Changes to a minibinder against Cofilin-1-B

The target was Cofilin-1-B: MASGVMVSDDVVKVFNDMKVRHQLSPEEAKKRKKAVIFCLSDDKKTIILEPGKEILQGDVGCNVEDPYKTFVKMLPRNDCRYALYDALYETKETKKEDLVFVFWAPEEASLKSKMIYASSKDAIRKRFTGIKHEWQTNTYDDINDPCNLADKLGGNTVVSLEGKSLRS

The starting minibinder was: GEEEEKKRAKELEEIFSLVYNYLDNPGSRDDKLKEEVKKKVEKRLKKIGRKWSKKIRRVVIKSLLGELGDNDLEVLDEMVELVKKANQ

Predicted structure:
């Protein structure tokens, strides 16, 4: 396409790797992403992986005690981002693991950033075939509360997120 | 004059608020809502003069299609500067 934002092949590869749950060696499983953040390239033409903004599955329980809180801390106060978060959660009957596509558009982001990211959202979302959960959020008050993520995943049926009880 | 620039900047902010609010809505296939946004944008474009109306209409349409290109990004930069100046 001659116009519109492109999505880098690395972004699509990361989504597909995070979506697949087939058998992995222990070393491969540790390198699988728990969370990843995407941004626009400097020229604003391509959606790319933001360097250094990831959490690996192998880090959870070692270097990263609260992966959701760590993920939220990686989001900038004054700019937009897209992200994938691999949420581990429980209902009363079962454990579940689902990818959430997050569009972070904070109120303090510039008008230009908000417009570019909001208009490009469908380009990246279309590449994430089969994703079940999308969350558009604008404030730290909203995203810092894991109950709000739980509401997107399954509402009141969700009793824990990342091993922590909710709605106590 | 300065009053006209402030008025134009306010209308531009409103236009982009309408477009952004539509794009921020997860309801992805509602053509009725998209057409309502287009109608509201056209009403406001009448208030900002023909020169700006042409540029902004193109940016709005490209934004709604997810097809912003280099020329559209330049118009967005011009808008940011116009709004910034008007609010000084």
């Amino acid at each position: 396409m001659a116009s519109g934002v492109m999505v880098s092949d690395d972004v699509v590869k990361v989504f597909n790797d995070m979506k697949v749950r087939h058998q992995l060696s222990p070393e491969e499983a540790k390198k699988r992403k728990k969370a990843v953040i995407f941004c626009l390239s400097d020229d604003k033409k391509t959606i790319i992986l933001e360097p250094g903004k990831e959490i690996l599955q192998g880090d959870v329980g070692c270097n990263v005690e609260d992966p959701y809180k760590t993920f939220v801390k990686m989001l900038p106060r004054n700019d937009c981002r897209y992200a994938l978060y691999d949420a581990l959660y429980e209902t009363k009957e079962t454990k579940k693991e689902d990818l959430v596509f997050v569009f972070w558009a904070p109120e303090e982001a510039s008008l230009k950033s908000k417009m570019i990211y909001a208009s490009s959202k469908d380009a990246i979302r279309k590449r994430f075939t089969g994703i079940k959960h999308e969350w558009q959020t604008n404030t730290y008050d909203d995203i810092n509360d894991p109950c709000n993520l739980a509401d997107k995943l399954g509402g009141n049926t969700v009793v824990s997120l990342e091993g922590k009880s909710l709605r106590s | 004059g300065e009053e006209e620039e402030k008025k134009r900047a306010k209308e531009l902010e409103e236009i982009f608020s309408l477009v952004y609010n539509y794009l921020d809505n997860p309801g992805s296939r509602d053509d009725k809502l998209k057409e309502e946004v287009k109608k509201k944008v056209e009403k406001r474009l009448k208030k900002i003069g023909r020169k700006w109306s042409k540029k902004i209409r193109r940016v709005v349409i490209k934004s709604l299609l997810g097809e912003l290109g280099d020329n559209d990004l330049e118009v967005l930069d011009e808008m940011v500067e116009l709004v910034k100046k008007a609010n000084q």

All the structures and binding effects described here were inferred by computation, and none was measured.

We began with two changes in the binder's fourth helix, leucine 76 to proline and aspartate 77 to serine. Leu76 had brushed the target's Ile116, while Asp77 had rested against its Lys112 in a salt bridge. When this pair went into the binder, predicted affinity fell, and we kept the start as the working design. No reliable bound structure emerged. Proline may have disrupted the helix, and serine lacked the charge for the bridge, but the two effects could not be separated.

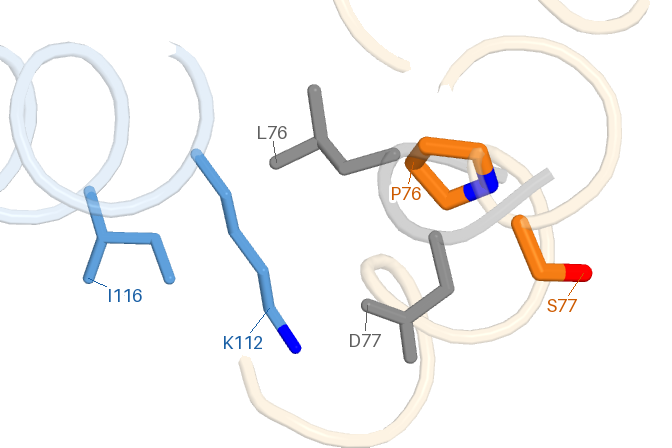
Leucine 76 to proline and aspartate 77 to serine, overlaid on the earlier pose near target Lys112 and Ile116, with old side chains gray, new ones orange and target residues blue. These views use one predicted model apiece and draw its polar contacts as dashes; a bond that most other predictions lack is treated as absent in the text.

Round two changed aspartate 24 to valine in the first helix, where Asp24 had hydrogen bonded to the target's Gln136. This variant's predicted affinity increased greatly, and it became the working design. Val24 settled against the target's Phe103 and Gln136. Beside an aromatic ring, a compact nonpolar group was probably easier to bury than a charge, even at the cost of hydrogen bonds.

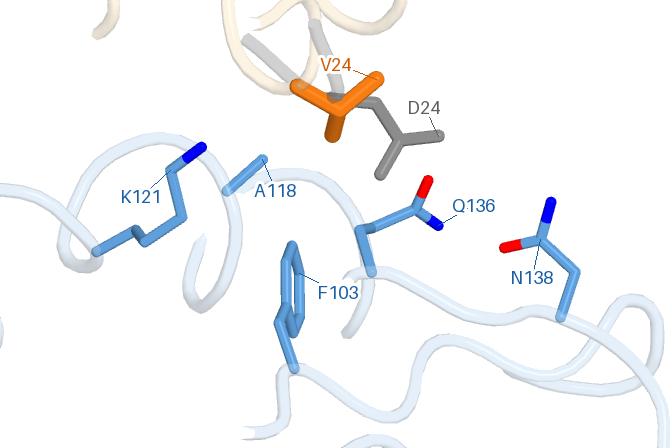
Aspartate 24 to valine, with target Phe103, Ala118, Lys121 and Gln136.

Next came valine 24 to threonine, at that same Phe103 and Gln136 contact, with glycine 66 to arginine. Gly66, in a loop, had grazed the target's Gly4, Val5 and Ser119. Placed in the working design, the pair shifted modelled binding very unfavorably and was dropped. The variant could not be placed with confidence, so added polarity at 24 and crowding at 66 were only possible explanations.

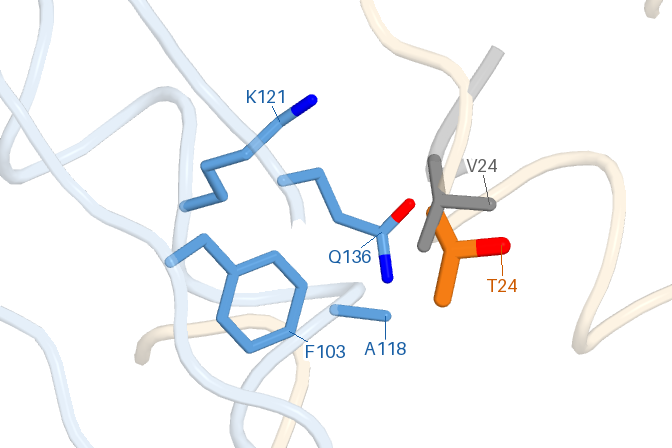
Valine 24 to threonine, overlaid on the earlier pose near target Phe103 and Gln136.

Round four combined valine 24 to glycine with leucine 68 to threonine. Val24 had its usual partners, and Leu68, in the loop, had leaned on the target's Ile116 and shared a backbone hydrogen bond with its Gly4. Against this variant, the working design was predicted to be much the better binder, and it stayed. There was no trustworthy complex to inspect, though both changes removed nonpolar surface that had met the target.

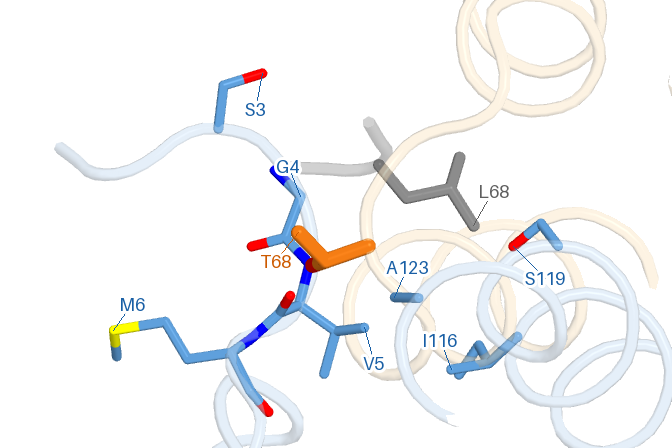
Leucine 68 to threonine, overlaid on the earlier pose near target Gly4 and Ile116.

Round five made two loop changes, arginine 29 to tyrosine and glutamate 67 to serine. Arg29 had formed a salt bridge with the target's Asp122 while lying near its Arg125, and Glu67 had skimmed its Ser3 and Gly4. For this variant, the computed strength of binding persisted at about the same level, and neither change was kept. Tyr29 found no steady partner, and Ser67 touched the target only lightly. Losing an attraction and a repulsion together may have evened out.

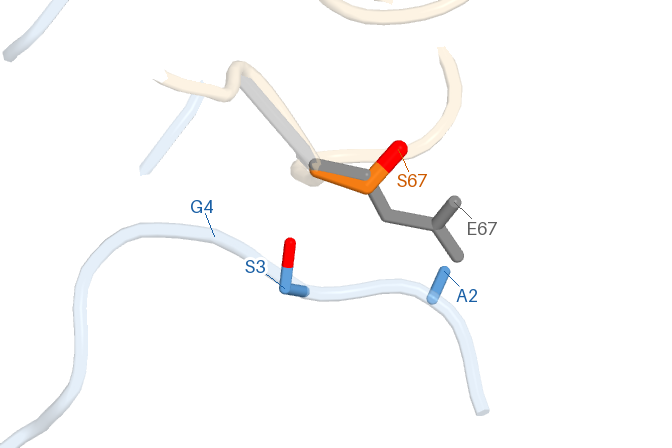
Glutamate 67 to serine, with target Ala2, Ser3 and Gly4.

Round six paired valine 24 to leucine, beside the target's Phe103 and Gln136, with glycine 66 to aspartate, near its Gly4, Val5 and Ser119. When these went into the binder, predicted affinity fell steeply, and both were discarded. The bound arrangement was too uncertain to show whether either larger side chain had trouble fitting.

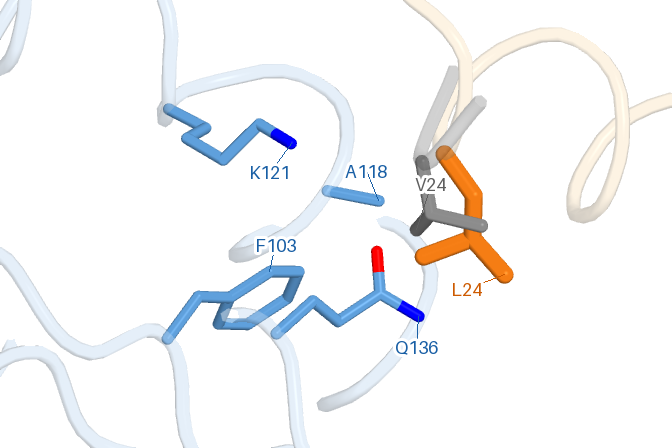
Valine 24 to leucine, with target Phe103 and Gln136.

Round seven repeated valine 24 to leucine, now with aspartate 77 to glutamate at the salt bridge to the target's Lys112. The variant's expected affinity decreased, so the working design stood. Leu24 still met the target's Phe103 and Gln136 and added a backbone hydrogen bond to its Lys121, while Glu77 kept the bridge. These contacts did not explain the loss.

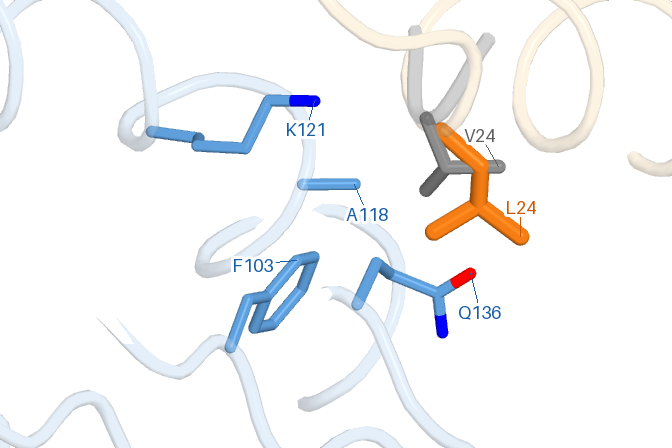
Valine 24 to leucine, with target Phe103, Lys121 and Gln136.

In round eight, glycine 66 to aspartate returned alongside glutamate 14 to serine. Gly66 had touched the target only faintly, and Glu14, in the first helix, had no lasting contact. In the working design, these shifted predicted binding very unfavorably, and we left them behind. Ser14 had no steady contact either, and Asp66 grazed the target's Gly4, Ser119, Ser120 and Ala123. Meanwhile, the binder's Leu68 came off target Ile116, and the binder's Leu23 lost its backbone hydrogen bond to target Lys121. Aspartate plausibly displaced the loop, though it was never tested alone.

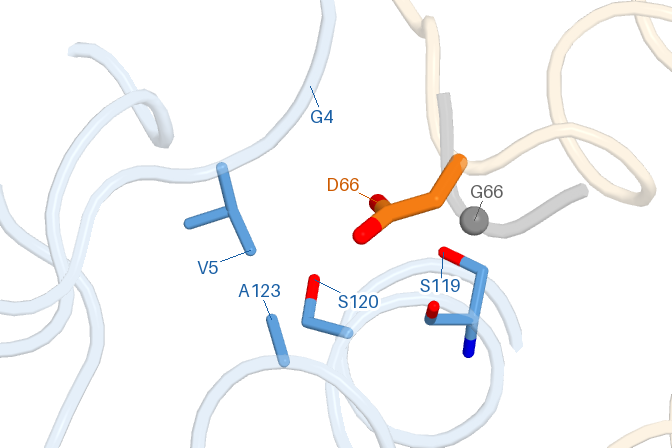
Glycine 66 to aspartate, with target Gly4, Ser119, Ser120 and Ala123.

Round nine changed isoleucine 56 to valine in the third helix and valine 83 to isoleucine in the fourth. Neither old residue had consistently touched the target. With these changes, the working design was predicted to be outperformed, and both were carried forward. Ile83 just reached the target's Leu111, Val56 made no steady contact, and the binder's Ser63 came to rest on target Met115. The helices may have seated better, but neither change could take the credit alone.

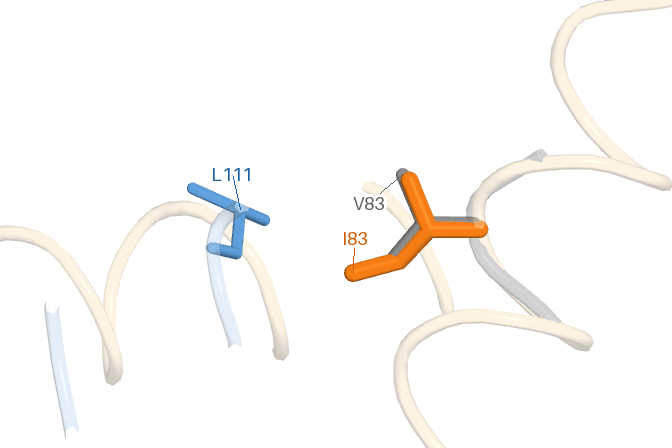
Valine 83 to isoleucine, with target Leu111.

Round ten brought glutamate 67 to tyrosine and aspartate 77 to tyrosine. Glu67 had lain against the target's Ser3, and Asp77 had paired with its Lys112. For this variant, the predicted strength of binding shrank sharply, and it was set aside. No dependable pose was found. Giving up the salt bridge and accommodating two bulky rings were both plausible costs.

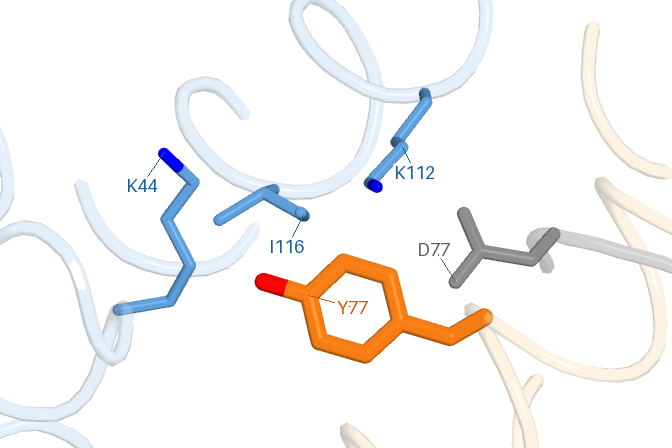
Aspartate 77 to tyrosine, overlaid on the earlier pose near target Lys44, Lys112 and Ile116.

Round eleven tried phenylalanine 16 to tryptophan with glutamate 67 to aspartate. Phe16, in the first helix, had nestled against the target's Leu111 and Met115, and Glu67 against its Ser3. When both went into the binder, computed affinity fell, and neither stayed. Trp16 kept the same partners, and Asp67 hydrogen bonded to the target's Ser3 and Gly4 backbone, but the binder's Ser63 lost touch with target Met115. The larger ring or the shorter acid may have disturbed the surrounding fit.

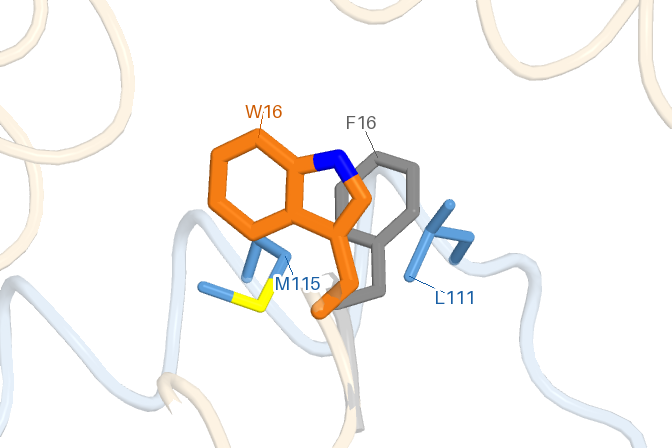
Phenylalanine 16 to tryptophan, with target Leu111 and Met115.

Round twelve changed methionine 79 to alanine and valine 80 to glycine, both in the fourth helix. Met79 had no stable target contact, while Val80 had pressed on the target's Leu111. The variant's predicted affinity increased, and it became the working design. Both new residues only brushed Leu111. Elsewhere, the binder's Tyr20 gained contact with target Met115, its Ser63 traded Met115 for a backbone hydrogen bond to target Ser119, and its Glu67 hydrogen bonded to target Ser3. Smaller side chains perhaps let the binder resettle, outweighing a lost salt bridge between its Asp70 and target Lys45.

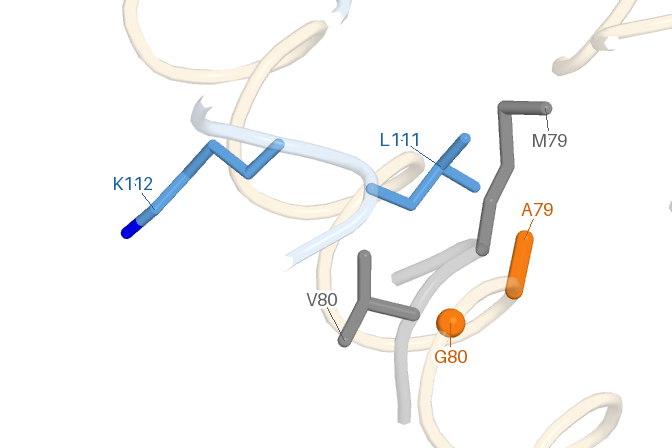
Methionine 79 to alanine and valine 80 to glycine, with target Leu111 and Lys112.

Round thirteen changed only valine 24 to alanine, at the contact with the target's Phe103 and Gln136. Placed in the working design, it left modelled binding about where it was, and valine stayed. Ala24 lightly touched those residues and the target's Ala118 and Lys121. This suggested that valine's earlier advantage owed more to removing aspartate than to filling space.

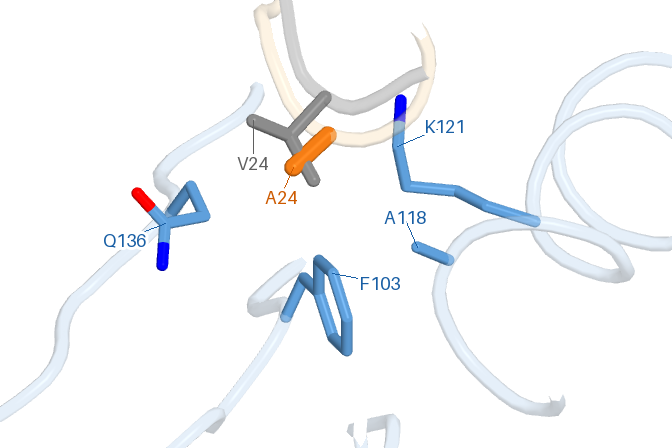
Valine 24 to alanine, with target Phe103, Ala118, Lys121 and Gln136.

Round fourteen took aspartate 77 to glutamate alone, where Asp77 had both leaned on and bridged to the target's Lys112. With this change, the working design was predicted to be roughly matched, and we kept aspartate. Glu77 lost the close packing but preserved the bridge, so charge seemed to matter more than length. That also pointed toward Leu24 as the cost in round seven, although the surrounding design had since changed.

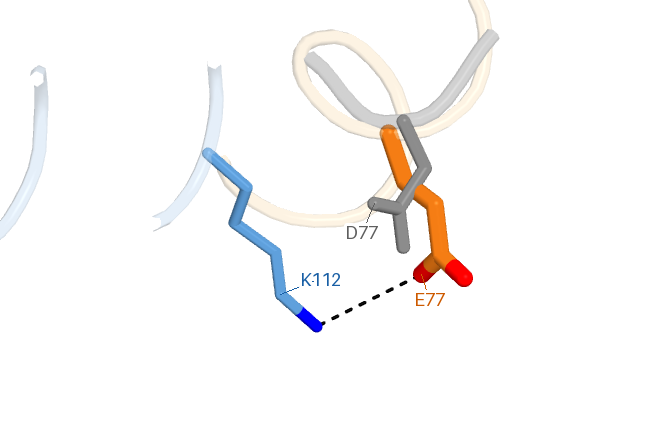
Aspartate 77 to glutamate, with target Lys112.

Round fifteen combined glycine 66 to lysine with leucine 68 to histidine. Gly66 had skirted the target's Gly4, Val5 and Ser119, and Leu68 had rested on its Ile116. For this variant, the expected strength of binding shrank greatly, and it was not adopted. Lys66 lay against the target's Ser119 and hydrogen bonded to its backbone, but His68 left Ile116 and only grazed target Met1. The binder's Ser63 and Glu67 also lost their hydrogen bonds, suggesting that the loop had been unseated.

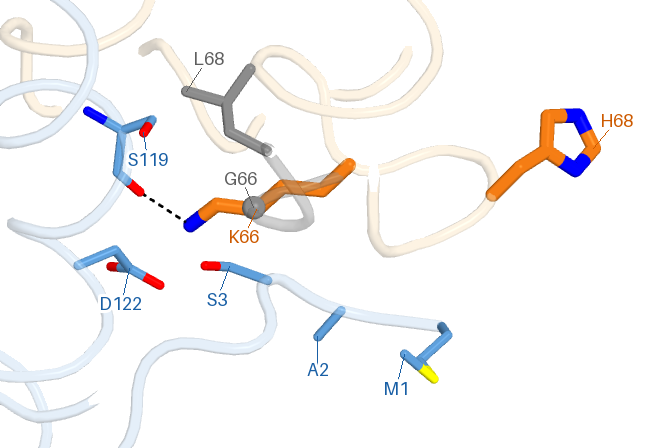
Glycine 66 to lysine and leucine 68 to histidine, with the old binder overlaid on the new pose near target Met1, Ser3 and Ser119.

The best design in this ranked series came from round twelve and was predicted to bind far better than the start. It carried aspartate 24 to valine, isoleucine 56 to valine, methionine 79 to alanine, valine 80 to glycine and valine 83 to isoleucine.

Its sequence was: GEEEEKKRAKELEEIFSLVYNYLVNPGSRDDKLKEEVKKKVEKRLKKIGRKWSKKVRRVVIKSLLGELGDNDLEVLDEAGELIKKANQ

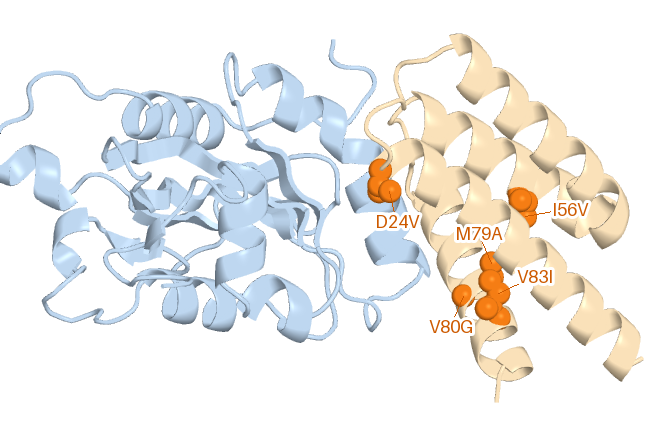
The whole final complex, with the target pale blue, the binder pale orange and side chains that differ from the start as orange spheres.

So what did this target want? The predictions favored nonpolar side chains along its helical surface from Leu111 to Ser119. In the confidently modelled final complex, the binder's Phe16, Val19, Tyr20, Leu23, Leu68, Leu73 and Leu76 covered that stretch, though several were never varied. They also favored a small nonpolar residue, valine or alanine, at binder position 24 beside target Phe103, and accepted either acid at 77 opposite target Lys112. Near target Leu111, small residues at 79 and 80 were favored as a pair, as was Ile83 together with Val56.

The predictions argued against aspartate at 24 and, less directly, leucine there. Every variant that replaced the binder's Gly66 or Leu68, removed the charge at 77, or introduced Pro76 or Trp16 ranked lower, although each carried a second change. And new hydrogen bonds did not ensure better predicted binding when existing contacts were lost along the way.